How does a small helical protein hold a long, mostly helical surface on which aliphatic side chains alternate with polar and charged ones? It has to shield nonpolar groups from water while leaving polar groups either solvated or paired. The surface here belongs to a flagellar basal-body/hook protein C-terminal domain-containing protein from Nisaea, and its partner is an 87-residue minibinder. All structures and binding outcomes below are computed predictions, with no assay behind them.

Target sequence: MSISGALNIAVSGVLSAGARTGNAANNLANVRSVAAPADEVLRPGEEIPETNANGERIFRPTEVQATTAGPAGVQTQTTLVDPASFPIYDPSAADANEDGLSSIPNVSIEQETVNLIGAQRQLEANVAVIRTGDELLEEAIDILA

Starting binder: SYRRIKQLQELIIRTLGQAIDEVTEGIDNLRTFIELASDIDDPGYDEVKDFVNDFIAQFNAKKAEARASMTELTALVALFEEAMRRQ

Each mutant carries one binder substitution and is compared with the parent, meaning the best design so far.

Binding with Lys62Thr is predicted to improve greatly. In helix 2, lysine only grazes target Glu124 and Val127, whereas threonine hydrogen-bonds to target Gln120 and rests against Leu123 and Val127. Its hydroxyl and methyl groups probably suit this mixed patch better than a long, flexible cation does. This mutant becomes the parent.

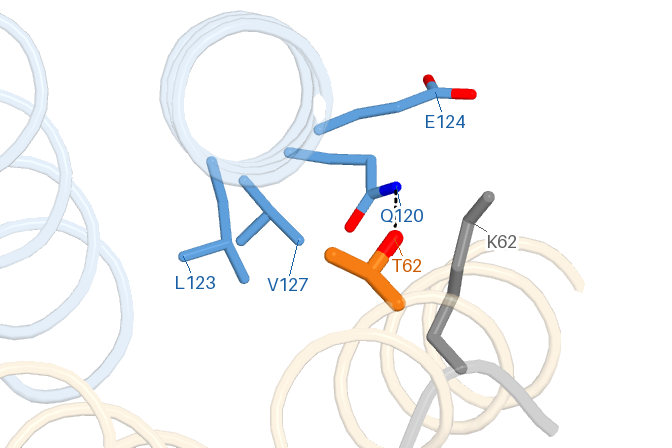
Lys62Thr with target Gln120, Leu123, Glu124 and Val127, showing the old side chain in gray, the new in orange and target residues in blue. Each close-up shows one of several predicted models, with close polar atoms joined by dashes; the text goes by what most predictions agree on, which may be fewer bonds.

Owing to Phe80Val, the modelled complex strengthens. Both side chains meet target Ile141 from late in helix 2. Elsewhere, binder Tyr2, Ile12 and Ser69 gain contacts with target Leu144, Leu7 and Arg131, respectively, so the smaller residue may let the helices settle more closely. Val80 is carried forward.

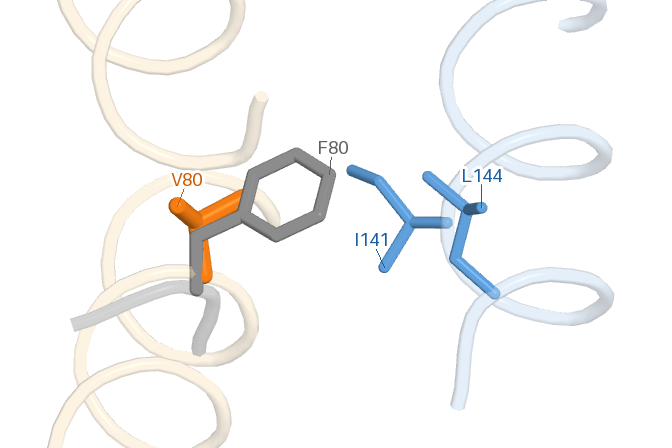
Phe80Val beside target Ile141 and Leu144.

Leu16Val, modelled against the target, is a regression from the parent. Leucine in helix 1 lies against target Val14 and Ile130, which valine scarcely reaches. Both residues are hydrophobic, so the likely problem is length, perhaps compounded by valine's lower helix propensity. Leu16 stays.

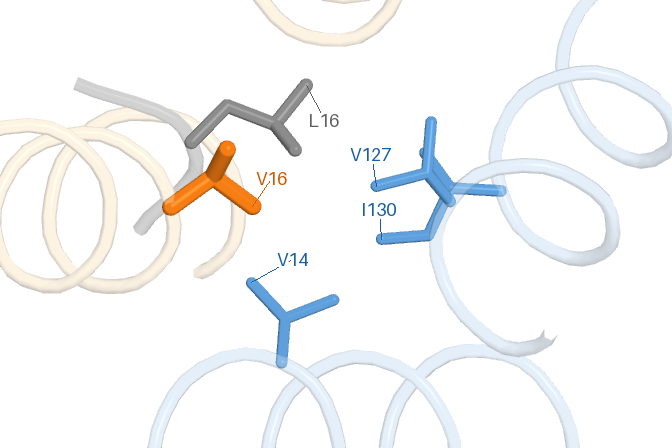
Leu16Val with target Val14, Val127 and Ile130.

With Asn29Phe installed, the binder is expected to prove inferior. Either residue touches target Ala25, Asn26 and Ala29 from helix 1, while binder Ser69 loses target Arg131 in the mutant. The ring adds bulk without finding new partners, though the local contacts do not explain the decline. Asn29 is retained.

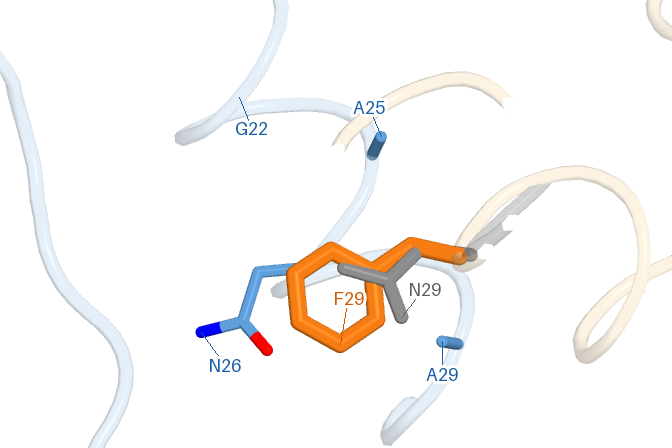
Asn29Phe near target Ala25, Asn26 and Ala29.

The binder with Glu22Ser is a predicted match for the parent. Serine keeps the contact that glutamate makes from helix 1 with target Gly18, suggesting that this contact needs neither length nor charge. A tie, here and throughout, leaves the parent unchanged.

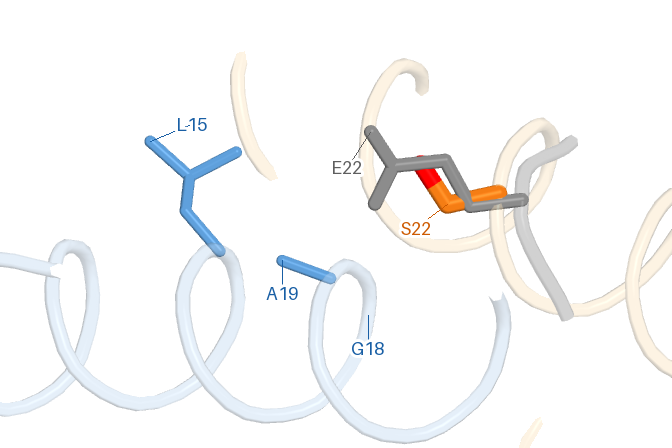
Glu22Ser with target Leu15, Gly18 and Ala19.

Predicted binding with Glu72Arg holds. Glutamate in helix 2 sits near the like charge of target Asp134, while arginine touches target Glu135 and forms a salt bridge with Glu138. Exposed ion pairs compete with water and often yield little, which may be why the better charge match brings no advantage.

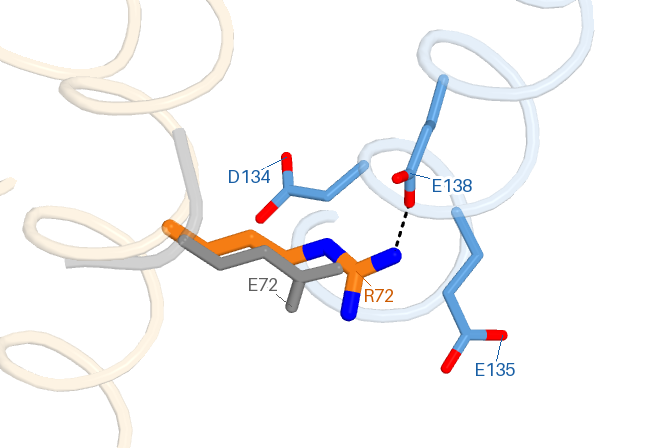
Glu72Arg beside target Asp134, Glu135 and Glu138.

Owing to Gln9Val, the computed complex weakens. Glutamine in helix 1 brushes target Leu137 and Ile141, but valine finds no lasting partner. Among other shifts, binder Tyr2 and Phe59 lose target Leu144 and Leu123, so the cost may lie in how the whole binder sits. Gln9 stays.

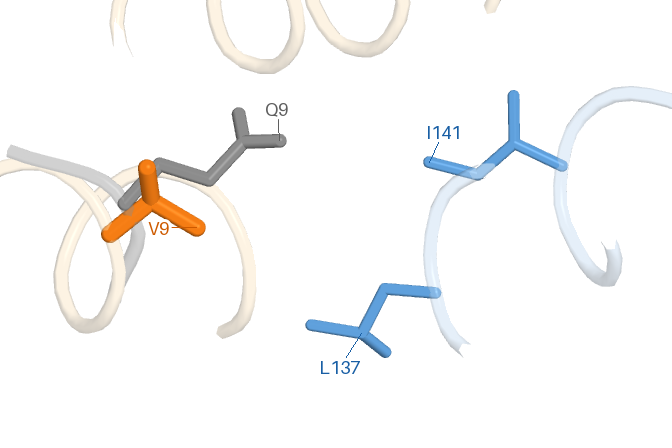
Gln9Val with target Leu137 and Ile141.

For Gly44Ala, the prediction is no change from the parent. Neither residue engages the target steadily from this site in helix 2. Alanine generally stabilizes helices relative to glycine, but no binding benefit appears here.

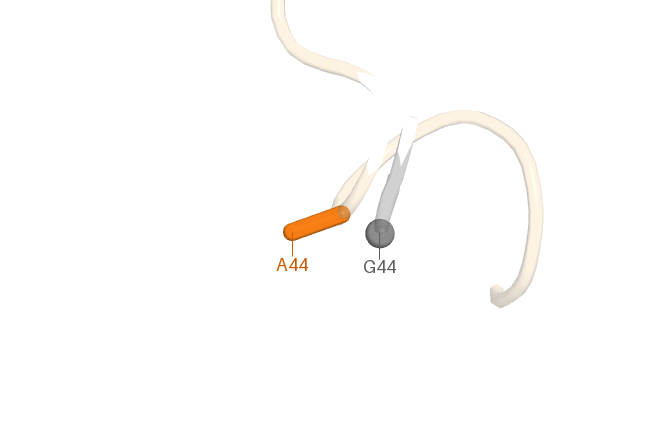
Gly44Ala, with no target residue near enough to draw.

With Thr62Lys installed, the binder is expected to prove far inferior. Restoring lysine in helix 2 trades the hydrogen bond to target Gln120 and the contacts with Leu123 and Val127 for a contact with Glu124. The reversal supports the idea that a close fit matters more here than an opposite charge nearby. Thr62 is kept.

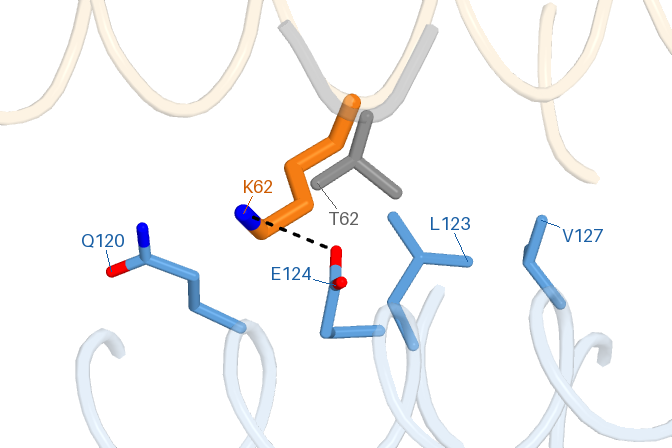
Thr62Lys among target Gln120, Leu123, Glu124 and Val127.

The binder with Tyr45Lys is predicted to be weaker than the parent. Tyrosine, early in helix 2, covers target Ile109. Lysine makes no persistent contact, and binder Val48 loses Ile109 too. A charged, flexible chain is probably a poor cover for this nonpolar spot, and Tyr45 remains.

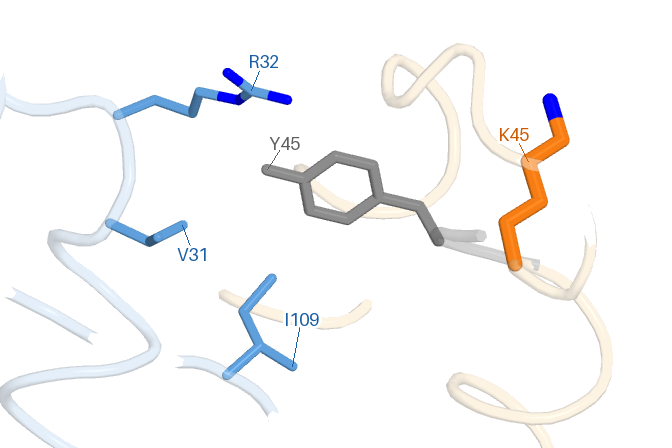
Tyr45Lys near target Val31, Arg32 and Ile109.

Binding with Ile12Leu holds in the model. Isoleucine in helix 1 meets target Leu7, Val11 and Ile130, and leucine keeps Leu7 and Ile130. An aliphatic residue of this size appears sufficient with either branching pattern.

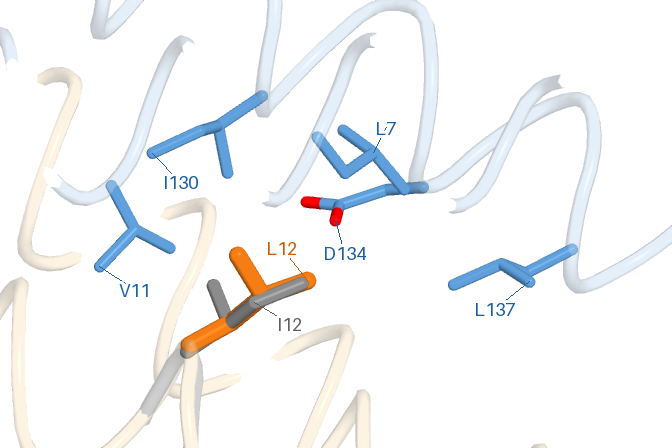
Ile12Leu with target Leu7, Val11, Ile130, Asp134 and Leu137.

After Thr32Asp, the predicted complex stays about as strong as before. Threonine in helix 1 leans on target Ala29, which aspartate only skims. That small contact presumably contributes little.

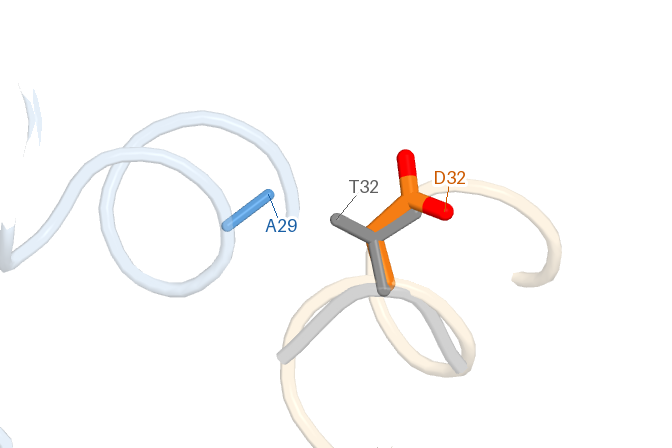
Thr32Asp beside target Ala29.

Leu73Lys, modelled against the target, brings no real change from the parent. Lysine preserves leucine's contact from helix 2 with target Asp134 and adds a salt bridge to it. The cost of partly desolvating the charges may cancel their attraction.

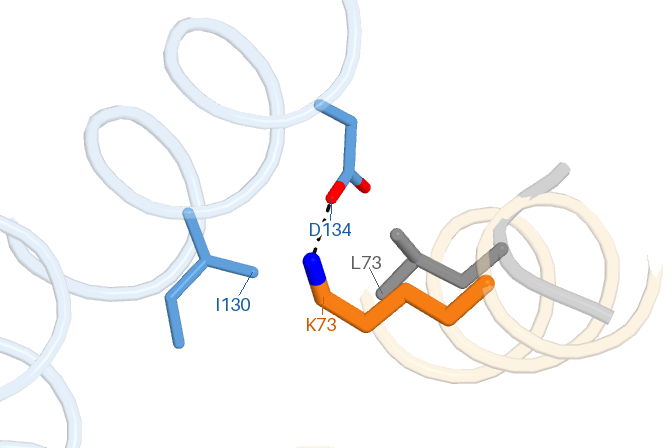
Leu73Lys with target Ile130 and Asp134.

With Phe51Arg installed, the binder is expected to prove superior. Phenylalanine in helix 2 lies against target Thr113 and Ile117, whereas arginine only brushes Thr113. Binder Phe55 picks up Thr113, and binder Leu30 loses target Leu116. These contacts do not readily explain the gain, although arginine may be better suited to a partly exposed edge. This mutant becomes the parent.

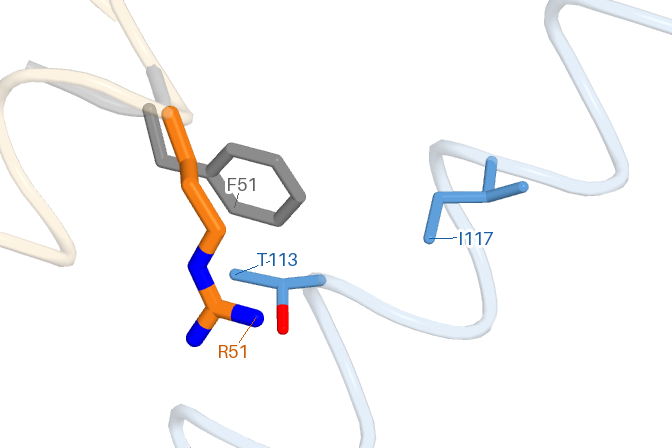
Phe51Arg beside target Thr113 and Ile117.

The binder with Glu22Arg is computed to be comparable to the new parent. Arginine in helix 1 still touches target Gly18 but lacks the hydrogen bond that glutamate makes in this parent to the backbone of target Ala19. Together with the serine mutant, this suggests a position tolerant of both size and charge.

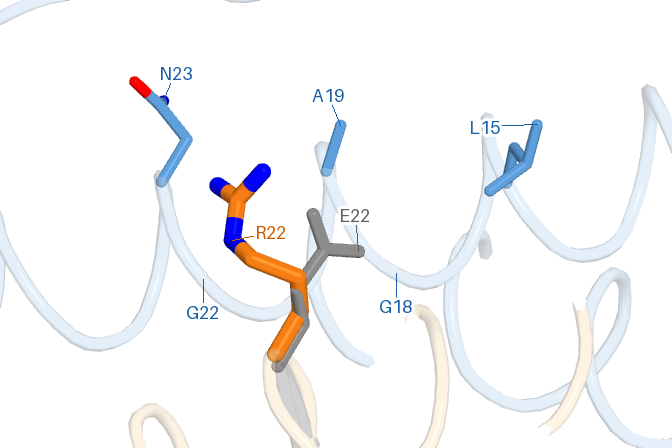
Glu22Arg near target Leu15, Gly18, Ala19, Gly22 and Asn23.

Predicted binding with Phe33Val worsens sharply. From helix 1, the ring spans target Leu28, Val31 and Ile109, joining parts of the target that are distant in sequence. The mutant cannot be placed reliably on the target, so its contacts are unknown. Valine is plausibly too short to bridge this patch, and Phe33 stays.

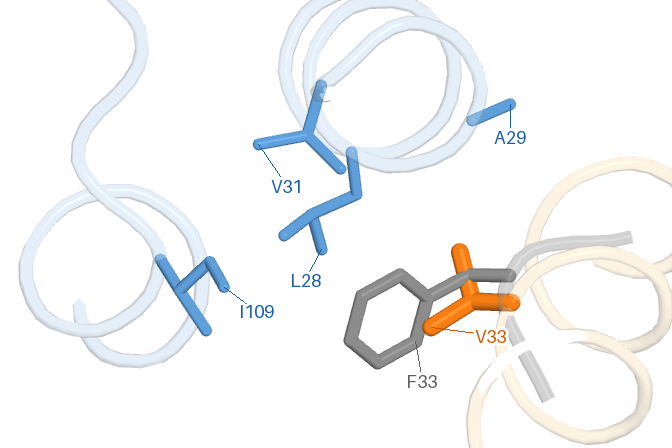
Phe33Val with target Leu28, Ala29, Val31 and Ile109.

Owing to Val23Ser, the modelled complex weakens greatly. Valine in helix 1 makes only glancing contact with target Thr21 and Leu123, and serine makes none that lasts. Nearby, binder Thr15 loses target Val14, and binder Glu22 loses target Gly18 and Ala19. Valine may supply nonpolar bulk that positions this stretch of helix, so light contact need not mean a dispensable residue. Val23 is retained.

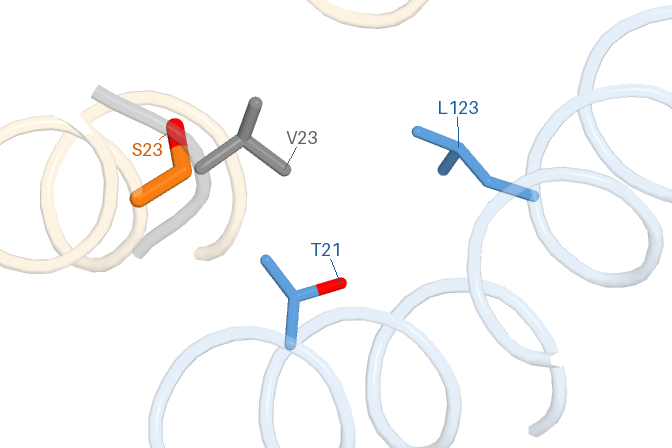
Val23Ser beside target Thr21 and Leu123.

For Glu72Asp, the prediction is essentially no change from the parent. Glutamate in helix 2 now forms a salt bridge with target Arg131, while the shorter aspartate has no stable partner. As with arginine at this position, ion pairing seems to count for little.

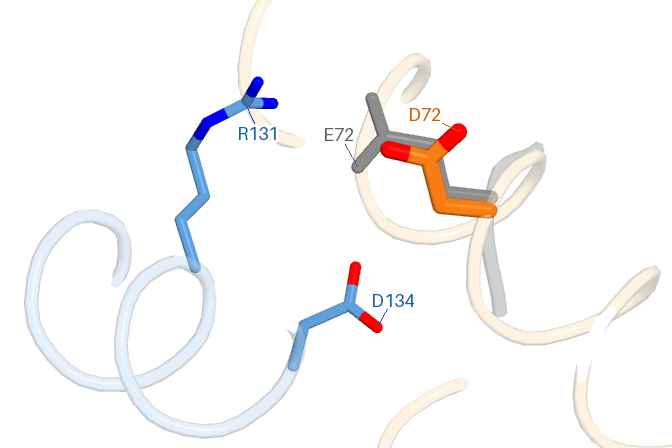
Glu72Asp with target Arg131 and Asp134.

The best design overall combines Lys62Thr, Phe80Val and Phe51Arg. It is predicted to bind far better than the starting binder, and its interface is modelled with confidence.

Final binder: SYRRIKQLQELIIRTLGQAIDEVTEGIDNLRTFIELASDIDDPGYDEVKDRVNDFIAQFNATKAEARASMTELTALVALVEEAMRRQ

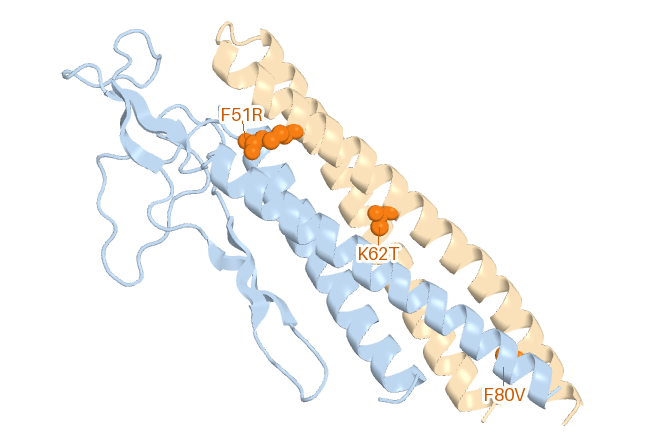
The final complex, with the target in pale blue, the binder in pale orange and side chains that differ from the start as orange spheres.

Against this target, the predictions favor a long, largely nonpolar face with side chains sized to each patch. On binder helix 1, that means an aromatic ring at 33 for target Leu28, Val31 and Ile109, leucine's reach at 16, isoleucine or leucine at 12, and nonpolar valine at 23. On helix 2, it means tyrosine at 45 over target Ile109, and threonine at 62 to hydrogen-bond with target Gln120 while fitting against Leu123 and Val127. Valine at 80 and arginine at 51 are both preferred to phenylalanine.

The predictions disfavor lysine at binder positions 45 and 62, valine at 9, 16 and 33, serine at 23 and a bulky ring at 29. Positions 22, 32, 44, 72 and 73 tolerate the alternatives tried, and added salt bridges to target Asp134 or Glu138 bring no predicted gain. Close nonpolar fit and a well-placed hydroxyl appear to matter more than extra charge pairing.